Tuning a nanobody against a Bacteroidota protein

The surface this nanobody covers is built from several strands, a loop that mixes acidic and hydrophobic residues, and one face of a helix. It belongs to a carboxypeptidase regulatory-like domain-containing protein from Bacteroidota.

Target sequence: MRLLLALTSLFLIFSCTGFSQSKTFTFKGQVHSYGENLKGAKIEVLEAGNLIYETTTSGSGKFSFDLQSEREYTVEISKEELQTKIIWIKTKHTEELEFKVPVFDFDVYLKKEKNTPYDELLEIPVTLIKYNPEKKAFYMDKTYEDAIANKEQRIKDNTLQIRR

Starting nanobody: QVQLQESGGGLVQAGGSLRLSCTASGRTFSNYDMGWFRQAPGKDREFVAAIDGDGSTTDNAGSVKGRFTISRDNAKNTVYLQMNSLKPEDTAVYYCAAGFPIEYSASEWYMYWGQGTQVTVSS

This is the structural model for those sequences.
Amino acid sequence: MRLLLALTSLFLIFSCTGFSQSKTFTFKGQVHSYGENLKGAKIEVLEAGNLIYETTTSGSGKFSFDLQSEREYTVEISKEELQTKIIWIKTKHTEELEFKVPVFDFDVYLKKEKNTPYDELLEIPVTLIKYNPEKKAFYMDKTYEDAIANKEQRIKDNTLQIRR
Amino acid sequence: QVQLQESGGGLVQAGGSLRLSCTASGRTFSNYDMGWFRQAPGKDREFVAAIDGDGSTTDNAGSVKGRFTISRDNAKNTVYLQMNSLKPEDTAVYYCAAGFPIEYSASEWYMYWGQGTQVTVSS
């Protein structure tokens, strides 16, 4: 008698079986250091602070990864003895994407941060990449870039002043 | 591996006080601007208070001005929200956030968020 009630509950569960697949976007580029392509740089993709993907640049310094739509990511690009760069990516879009969004291609330049007491202070996102519905493509947000450049300069100036 | 963890929430009588803490791990947040946001059931998340990286500039939502004080201790990688003269309308889940906001009240400029702590103010 109790088994018959379980069978009726199971029938209702299967009436809602639509699964919509998330759209993905491709990001690629190269890592450089001091005029050379940088092999062996680590690329770490995080969502909400959690590592979801990791790769290492090839001999040509190249990397590639795909991100799901409607999410936020940070990408950390690092190599021993070089300053880590952090890129913030937002894949939110306000329109239905009935077209193929172009692959976003970007370069990353790593430099040696020598003899600085602010190495930990430089682990800030320096770039924000967002979707532009008018251009139907991803872009680097200049408003953020300018704001963070000013903040980065104030951090450096305060650090040097403290050391004096 | 960046985490923000709120604590200090709970049940308090109207007119009472609570102090919320948010401790960061996996990264030093001394250069990040820090914010507190809250969300009551059925409502949008709203701005409460923010403090810049060195603690020299703060901002508060009008509804909490004079009652709530944000502060930070960068040596402990921790930000605080002192809440005084609590009212039933302050009942919400309180979230800590970190980023580089162009506008302190715009949640879209904060890239790291805690899981939240419940504050309940009874009449």

Residues are numbered sequentially along each chain, not by an antibody scheme. Every structure and outcome here is a computer prediction, untested in the lab. Each candidate is made from, and compared with, the current lead, initially the starting nanobody.

The first candidate is R27I+F100L. Arg27, in the binder's CDR1 loop, forms salt bridges with target Glu76 and Glu123, while Phe100 in CDR3 rests against target Ile124, Pro125, Ile148 and Lys151. Predicted affinity is about the same, and the current lead stays. Ile27 makes no lasting contact, and Leu100 keeps every partner but Pro125. Neither the salt bridges nor the ring seems essential.

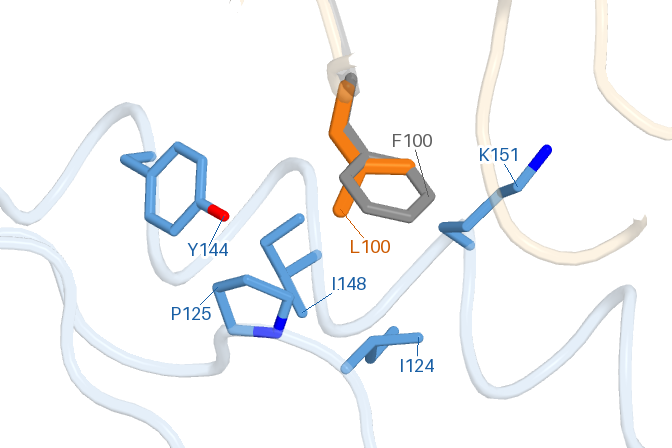
F100L, with the old side chain in gray, the new one in orange, and target Ile124, Pro125, Ile148 and Lys151 in blue. Throughout, dashed lines are the polar contacts of just the one model drawn; some don't hold up in repeat predictions, and the text doesn't count them.

T57I+M111E changes Thr57 in CDR2, which has no stable contact, and Met111 in CDR3, which lies against target Trp88 and Pro125. The calculation strongly disfavors the pair and cannot place the binder reliably. Burying a charge against two nonpolar rings is the likeliest cause, though the mutations are not tested separately.

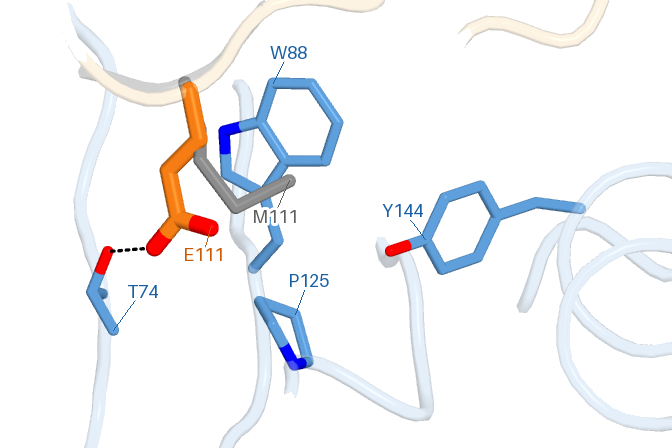
M111E beside target Trp88, Pro125 and Tyr144.

R27N+N31D replaces the salt-bridging Arg27 along with binder Asn31, which hydrogen-bonds to the backbone of target Leu121 and touches both that leucine and Ile155. This is expected to reduce affinity, and no dependable binding geometry emerges. Removing a positive charge and adding a negative one may suit the target's acidic loop poorly.

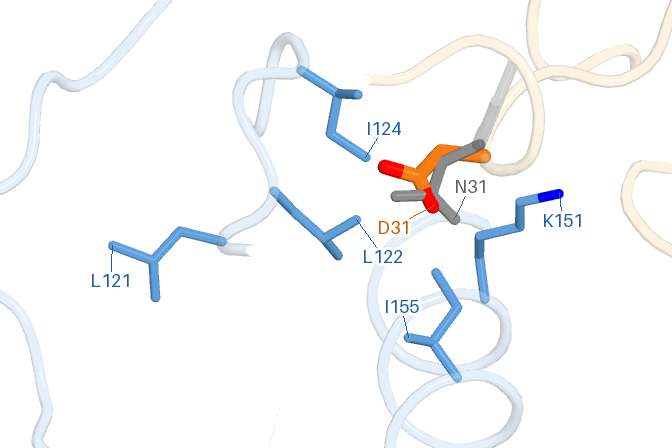
N31D near target Leu121, Lys151 and Ile155.

In E108R+Y112F, both mutations fall in CDR3. Glu108 hydrogen-bonds through its backbone to target Lys90, and Tyr112 only grazes target Thr74. The candidate is heavily disfavored by the calculation, with its placement left uncertain. Arginine might repel the lysine, or the tyrosine hydroxyl might matter more than its contacts suggest.

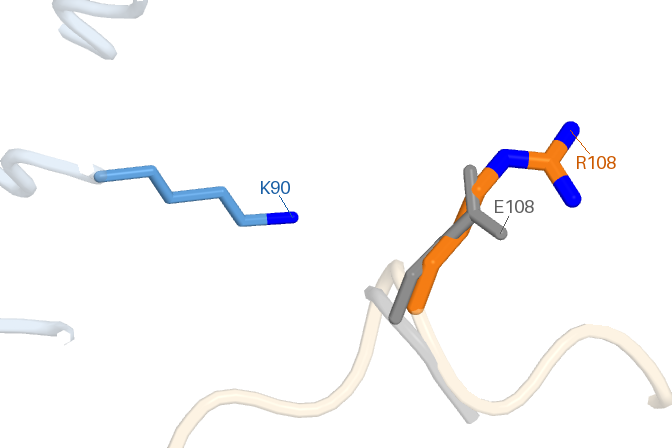
E108R next to target Lys90.

Y32G removes a CDR1 side chain that lies on target Pro125 and hydrogen-bonds to the backbone of target Glu123. The calculation is roughly indifferent, so the current lead stands. Gly32 has no persistent contact, suggesting that tyrosine brings little net benefit here.

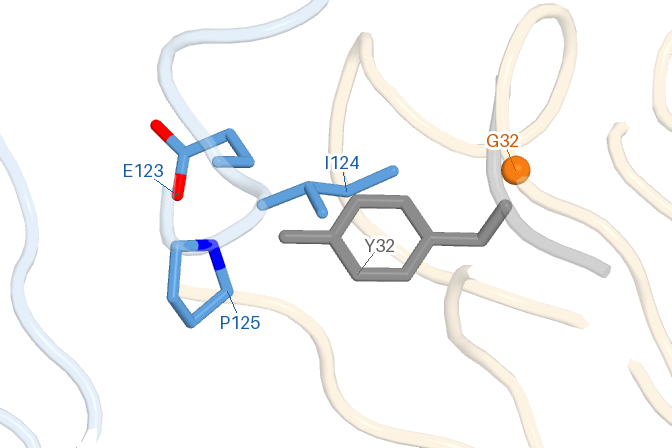
Y32G with target Glu123, Ile124 and Pro125.

M111A shortens the binder's methionine over target Trp88 and Pro125. It is favored by the calculation and becomes the current lead. Alanine touches both rings, and the binder shifts. Its Thr28 now meets target Glu120 and Glu123, and its Tyr112 hydrogen-bonds to the Glu123 backbone, while losses include the salt bridge from Arg27 to target Glu76. A small, uncharged side chain probably lets the surfaces settle into a closer fit.

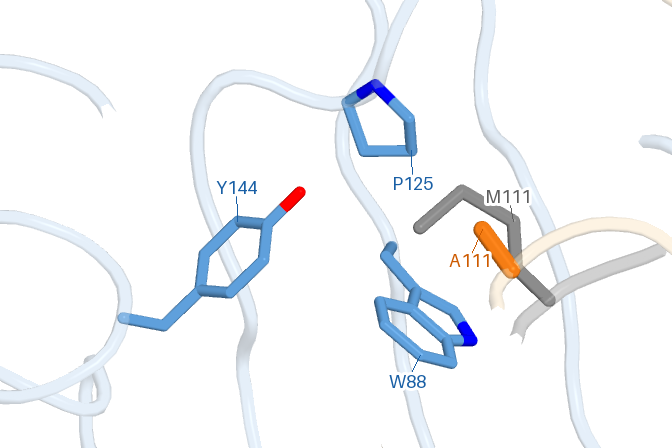
M111A facing target Trp88, Pro125 and Tyr144.

Y112N replaces the binder tyrosine that now bonds to target Glu123 and leans on Pro125. Affinity is expected to fall sharply, and the model finds no convincing arrangement for the complex. Asparagine is probably too short to supply either the hydrogen bond or the ring's packing.

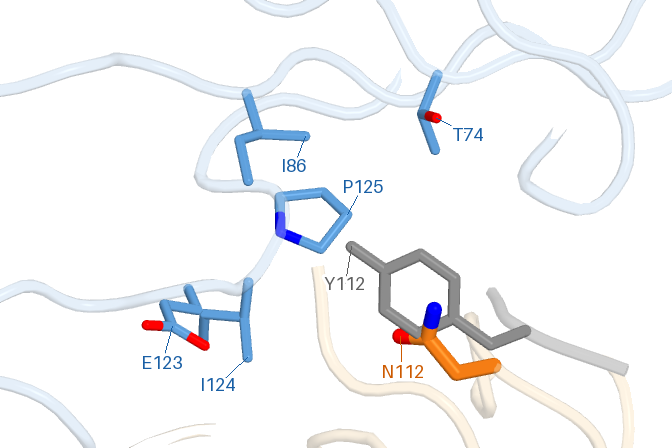
Y112N among target Thr74, Ile86, Glu123 and Pro125.

Y110E alters a CDR3 residue that just brushes target Trp88. The calculation disfavors it. Glu110 forms salt bridges with target Lys90 and Lys130 and touches Leu128, but the binder moves and its Tyr32 loses the hydrogen bond to target Glu123. The new charge pairs apparently do not repay the rearrangement.

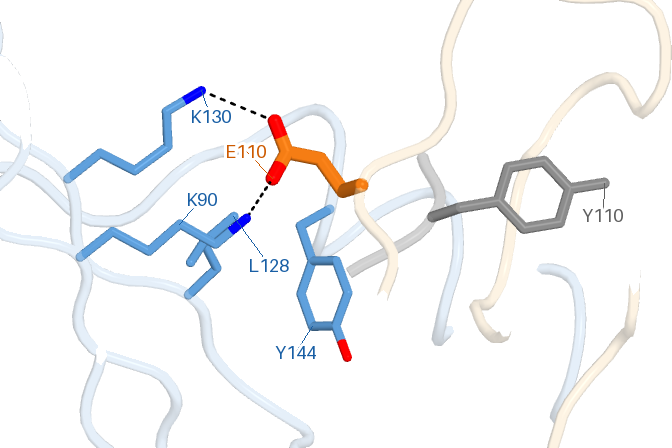
Y110E, with the old binder overlaid on the new pose, near target Lys90, Leu128 and Lys130.

Y32F takes the hydroxyl off binder Tyr32, which in the current lead bonds to the backbone of target Glu123 and touches Ile124. This is expected to enhance affinity and is carried forward. Phe32 sits against both residues, while binder Val2 gains contact with Glu123 and the binder's Thr28 backbone gains a hydrogen bond to it. Perhaps the hydroxyl offsets the ring's benefit, which would also fit the neutral result with glycine.

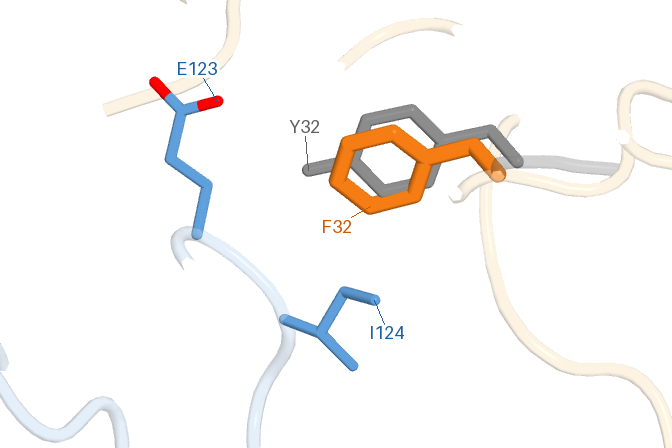
Y32F alongside target Glu123 and Ile124.

R27P+I102H changes binder Arg27, now bonded through its backbone to target Glu123, and Ile102 in CDR3, which contacts Thr143 and Ala147 on the target helix. The pair is strongly disfavored by the calculation. Pro27 hardly reaches Glu123, neighboring Thr28 loses its backbone bond there, and His102 keeps only Thr143. Proline lacks an amide hydrogen and restricts the backbone, a plausible explanation, though histidine may contribute.

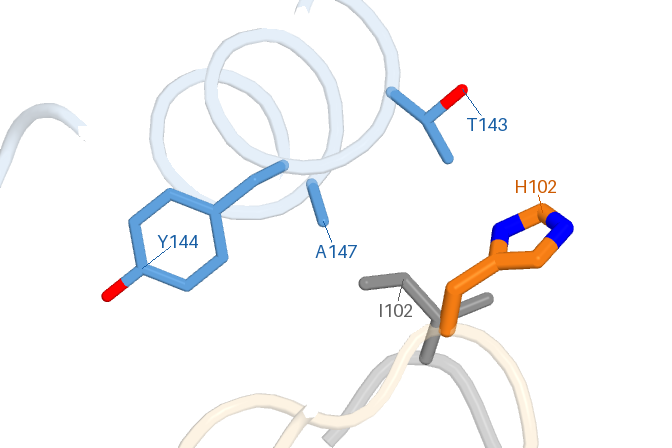
I102H by target Thr143, Tyr144 and Ala147.

I102V+E103D trims the same isoleucine and shortens binder Glu103, which has no regular partner. The calculation favors this candidate, making it the current lead. Val102 touches only target Thr143, and Asp103 remains unengaged. Elsewhere, binder Asn31 gains a bond to the backbone of target Leu122, and binder Trp109 reaches target Asp141. The benefit may be indirect, and cannot be assigned to either mutation.

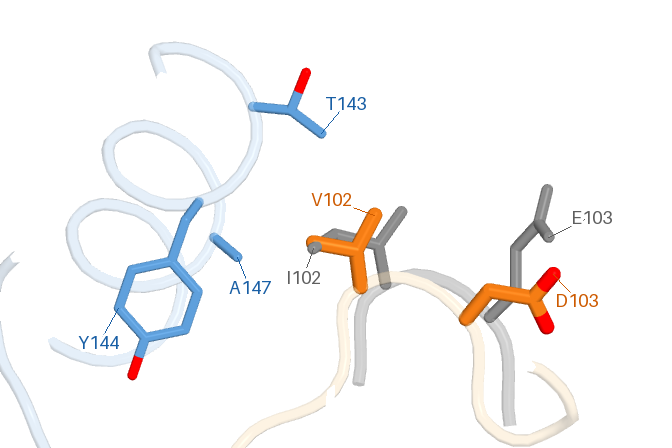
I102V+E103D with target Thr143, Tyr144 and Ala147.

F32N puts a small amide in place of the binder ring lying on target Glu123 and Ile124. Predicted affinity drops. Asn32 retains only Ile124, and binder Thr28 lets go of target Leu122, although binder Asp33 gains a salt bridge to target Lys151. A fully nonpolar ring seems to support this part of CDR1 better.

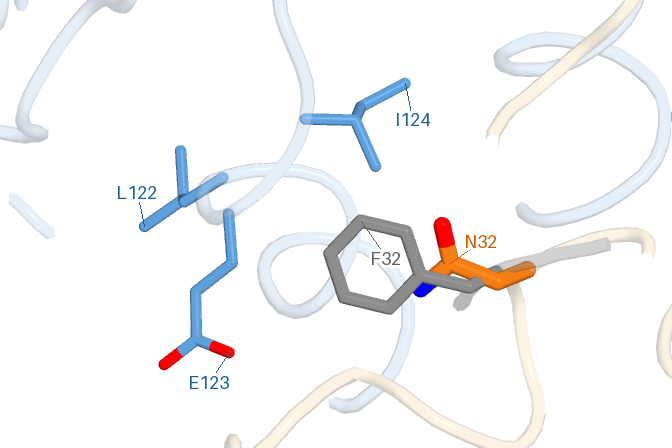
F32N near target Leu122, Glu123 and Ile124.

Next comes N31I+E108S. Binder Asn31 bonds to the backbones of target Glu120 and Leu122 and touches Ile124, while binder Glu108 has its backbone bond to target Lys90. A large reduction in affinity is expected. Ser108 preserves its bond. Ile31 contacts target Glu120, Leu121 and Ile124 and makes a backbone bond to Lys151, but both of asparagine's hydrogen bonds disappear, as does binder Thr28's hold on Leu122. Those losses may be responsible, as may the missing charge at position 108.

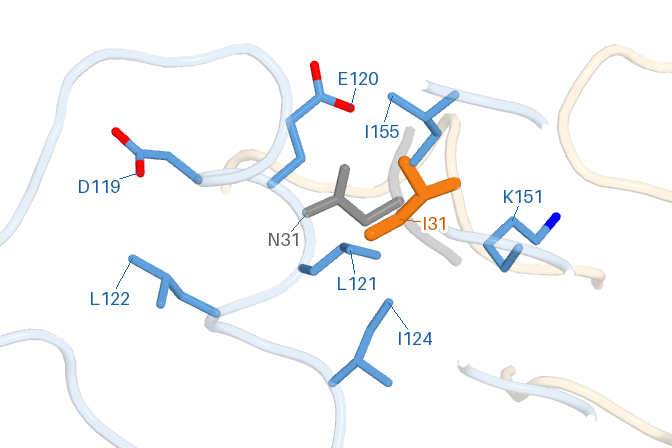
N31I amid target Glu120, Leu121, Leu122, Ile124 and Lys151.

N31V replaces that hydrogen-bonding asparagine alone, and is disfavored by the calculation. Val31 nestles against target Glu120, Leu121, Ile124 and Ile155, yet binder Thr28 again releases target Leu122. Extra hydrophobic contact appears to be a poor substitute for a neutral amide beside the loop's backbone.

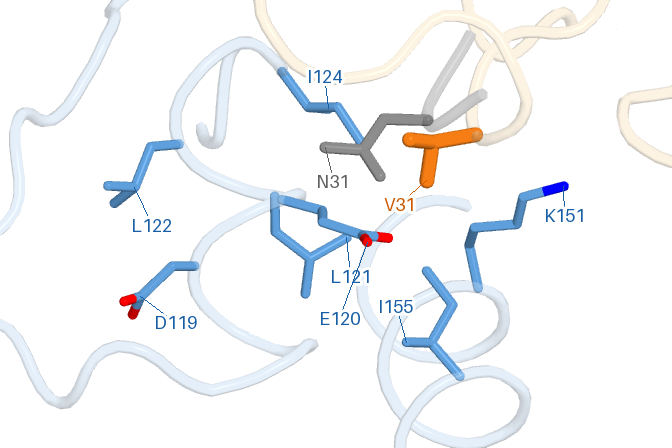
N31V with target Glu120, Leu121, Leu122, Ile124 and Ile155.

F100Q+Y104L changes two CDR3 residues: Phe100, now against target Ala147 and Lys151, and Tyr104, which has no sustained contact. The pair is expected to enhance affinity and joins the current lead. Gln100 lies on target Ile124 and Ile148, and Leu104 stays free of the target. Binder Asn31 picks up target Leu121 but loses Ile124 and its bond to Leu122. Flexible glutamine may fit better between loop and helix, but the contacts do not clearly explain the gain, and either mutation could supply it.

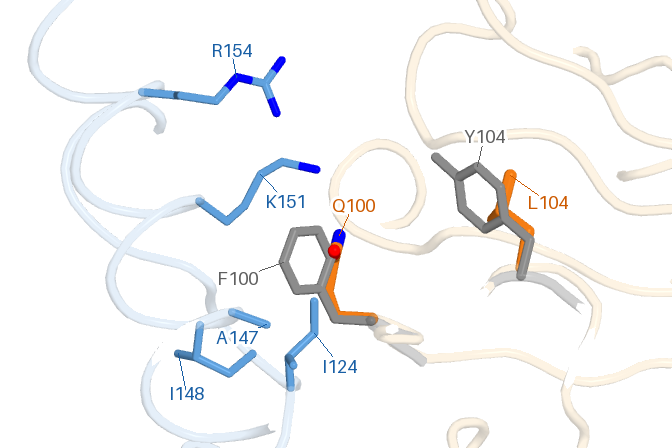
F100Q+Y104L with target Ile124, Ala147, Ile148 and Lys151.

Q100F+A111M restores two starting residues, replacing the glutamine on target Ile124 and Ile148 and the alanine on target Trp88 and Pro125. The calculation disfavors this by a wide margin. Both positions keep their partners, with Phe100 adding target Lys151 and Met111 adding target Tyr144. However, binder Gln1 loses a hydrogen bond to target Thr74, and binder Phe32 leaves target Glu123. The added bulk probably disturbs the surrounding fit, consistent with the result for M111A alone.

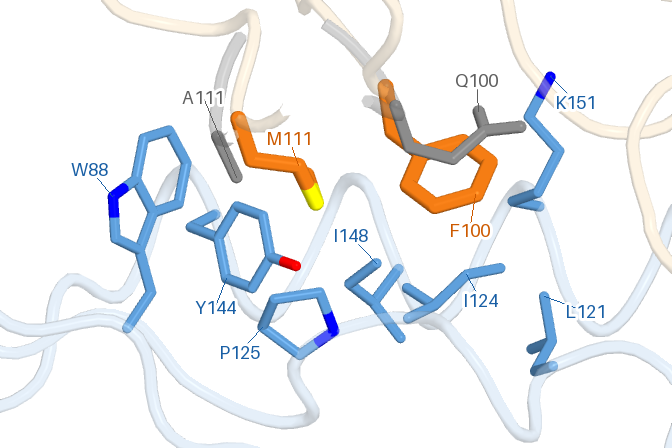
Q100F+A111M among target Trp88, Ile124, Pro125, Tyr144, Ile148 and Lys151.

The best design overall carries Y32F+F100Q+I102V+E103D+Y104L+M111A. The calculation strongly favors it over the starting nanobody and models its interface with confidence.

Final sequence: QVQLQESGGGLVQAGGSLRLSCTASGRTFSNFDMGWFRQAPGKDREFVAAIDGDGSTTDNAGSVKGRFTISRDNAKNTVYLQMNSLKPEDTAVYYCAAGQPVDLSASEWYAYWGQGTQVTVSS

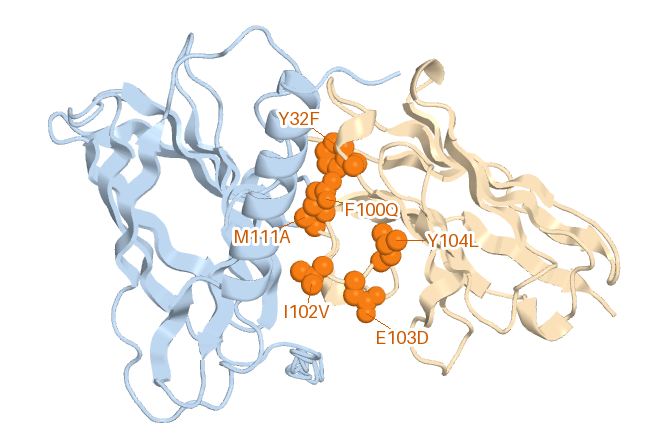
The final complex, with the target in pale blue, the binder in pale orange and the mutated side chains as orange spheres.

Against this target, the predictions favor a binder that grips the loop from Leu121 to Pro125. In CDR1, that means a backbone free to hydrogen-bond at position 27, Thr28 bonding to the loop, a neutral amide at 31 and a nonpolar ring at 32. In CDR3, it means tyrosine at 112 to reach the target's Glu123 backbone, and a small nonpolar residue at 111 over target Trp88 and Pro125. Binder Gln100, Val102 and Trp109 cover the helix, though the first two are favored only within pairs and the tryptophan is never varied.

The predictions argue against bulk at binder position 111, branched hydrophobic residues at 31, asparagine at 32 or 112, and glutamate at 110. Paired mutations also cast doubt on acids at 31 or 111, proline at 27 and replacing Glu108. A new salt bridge or broader packing tends not to pay when it loosens the modelled hold on the target's loop.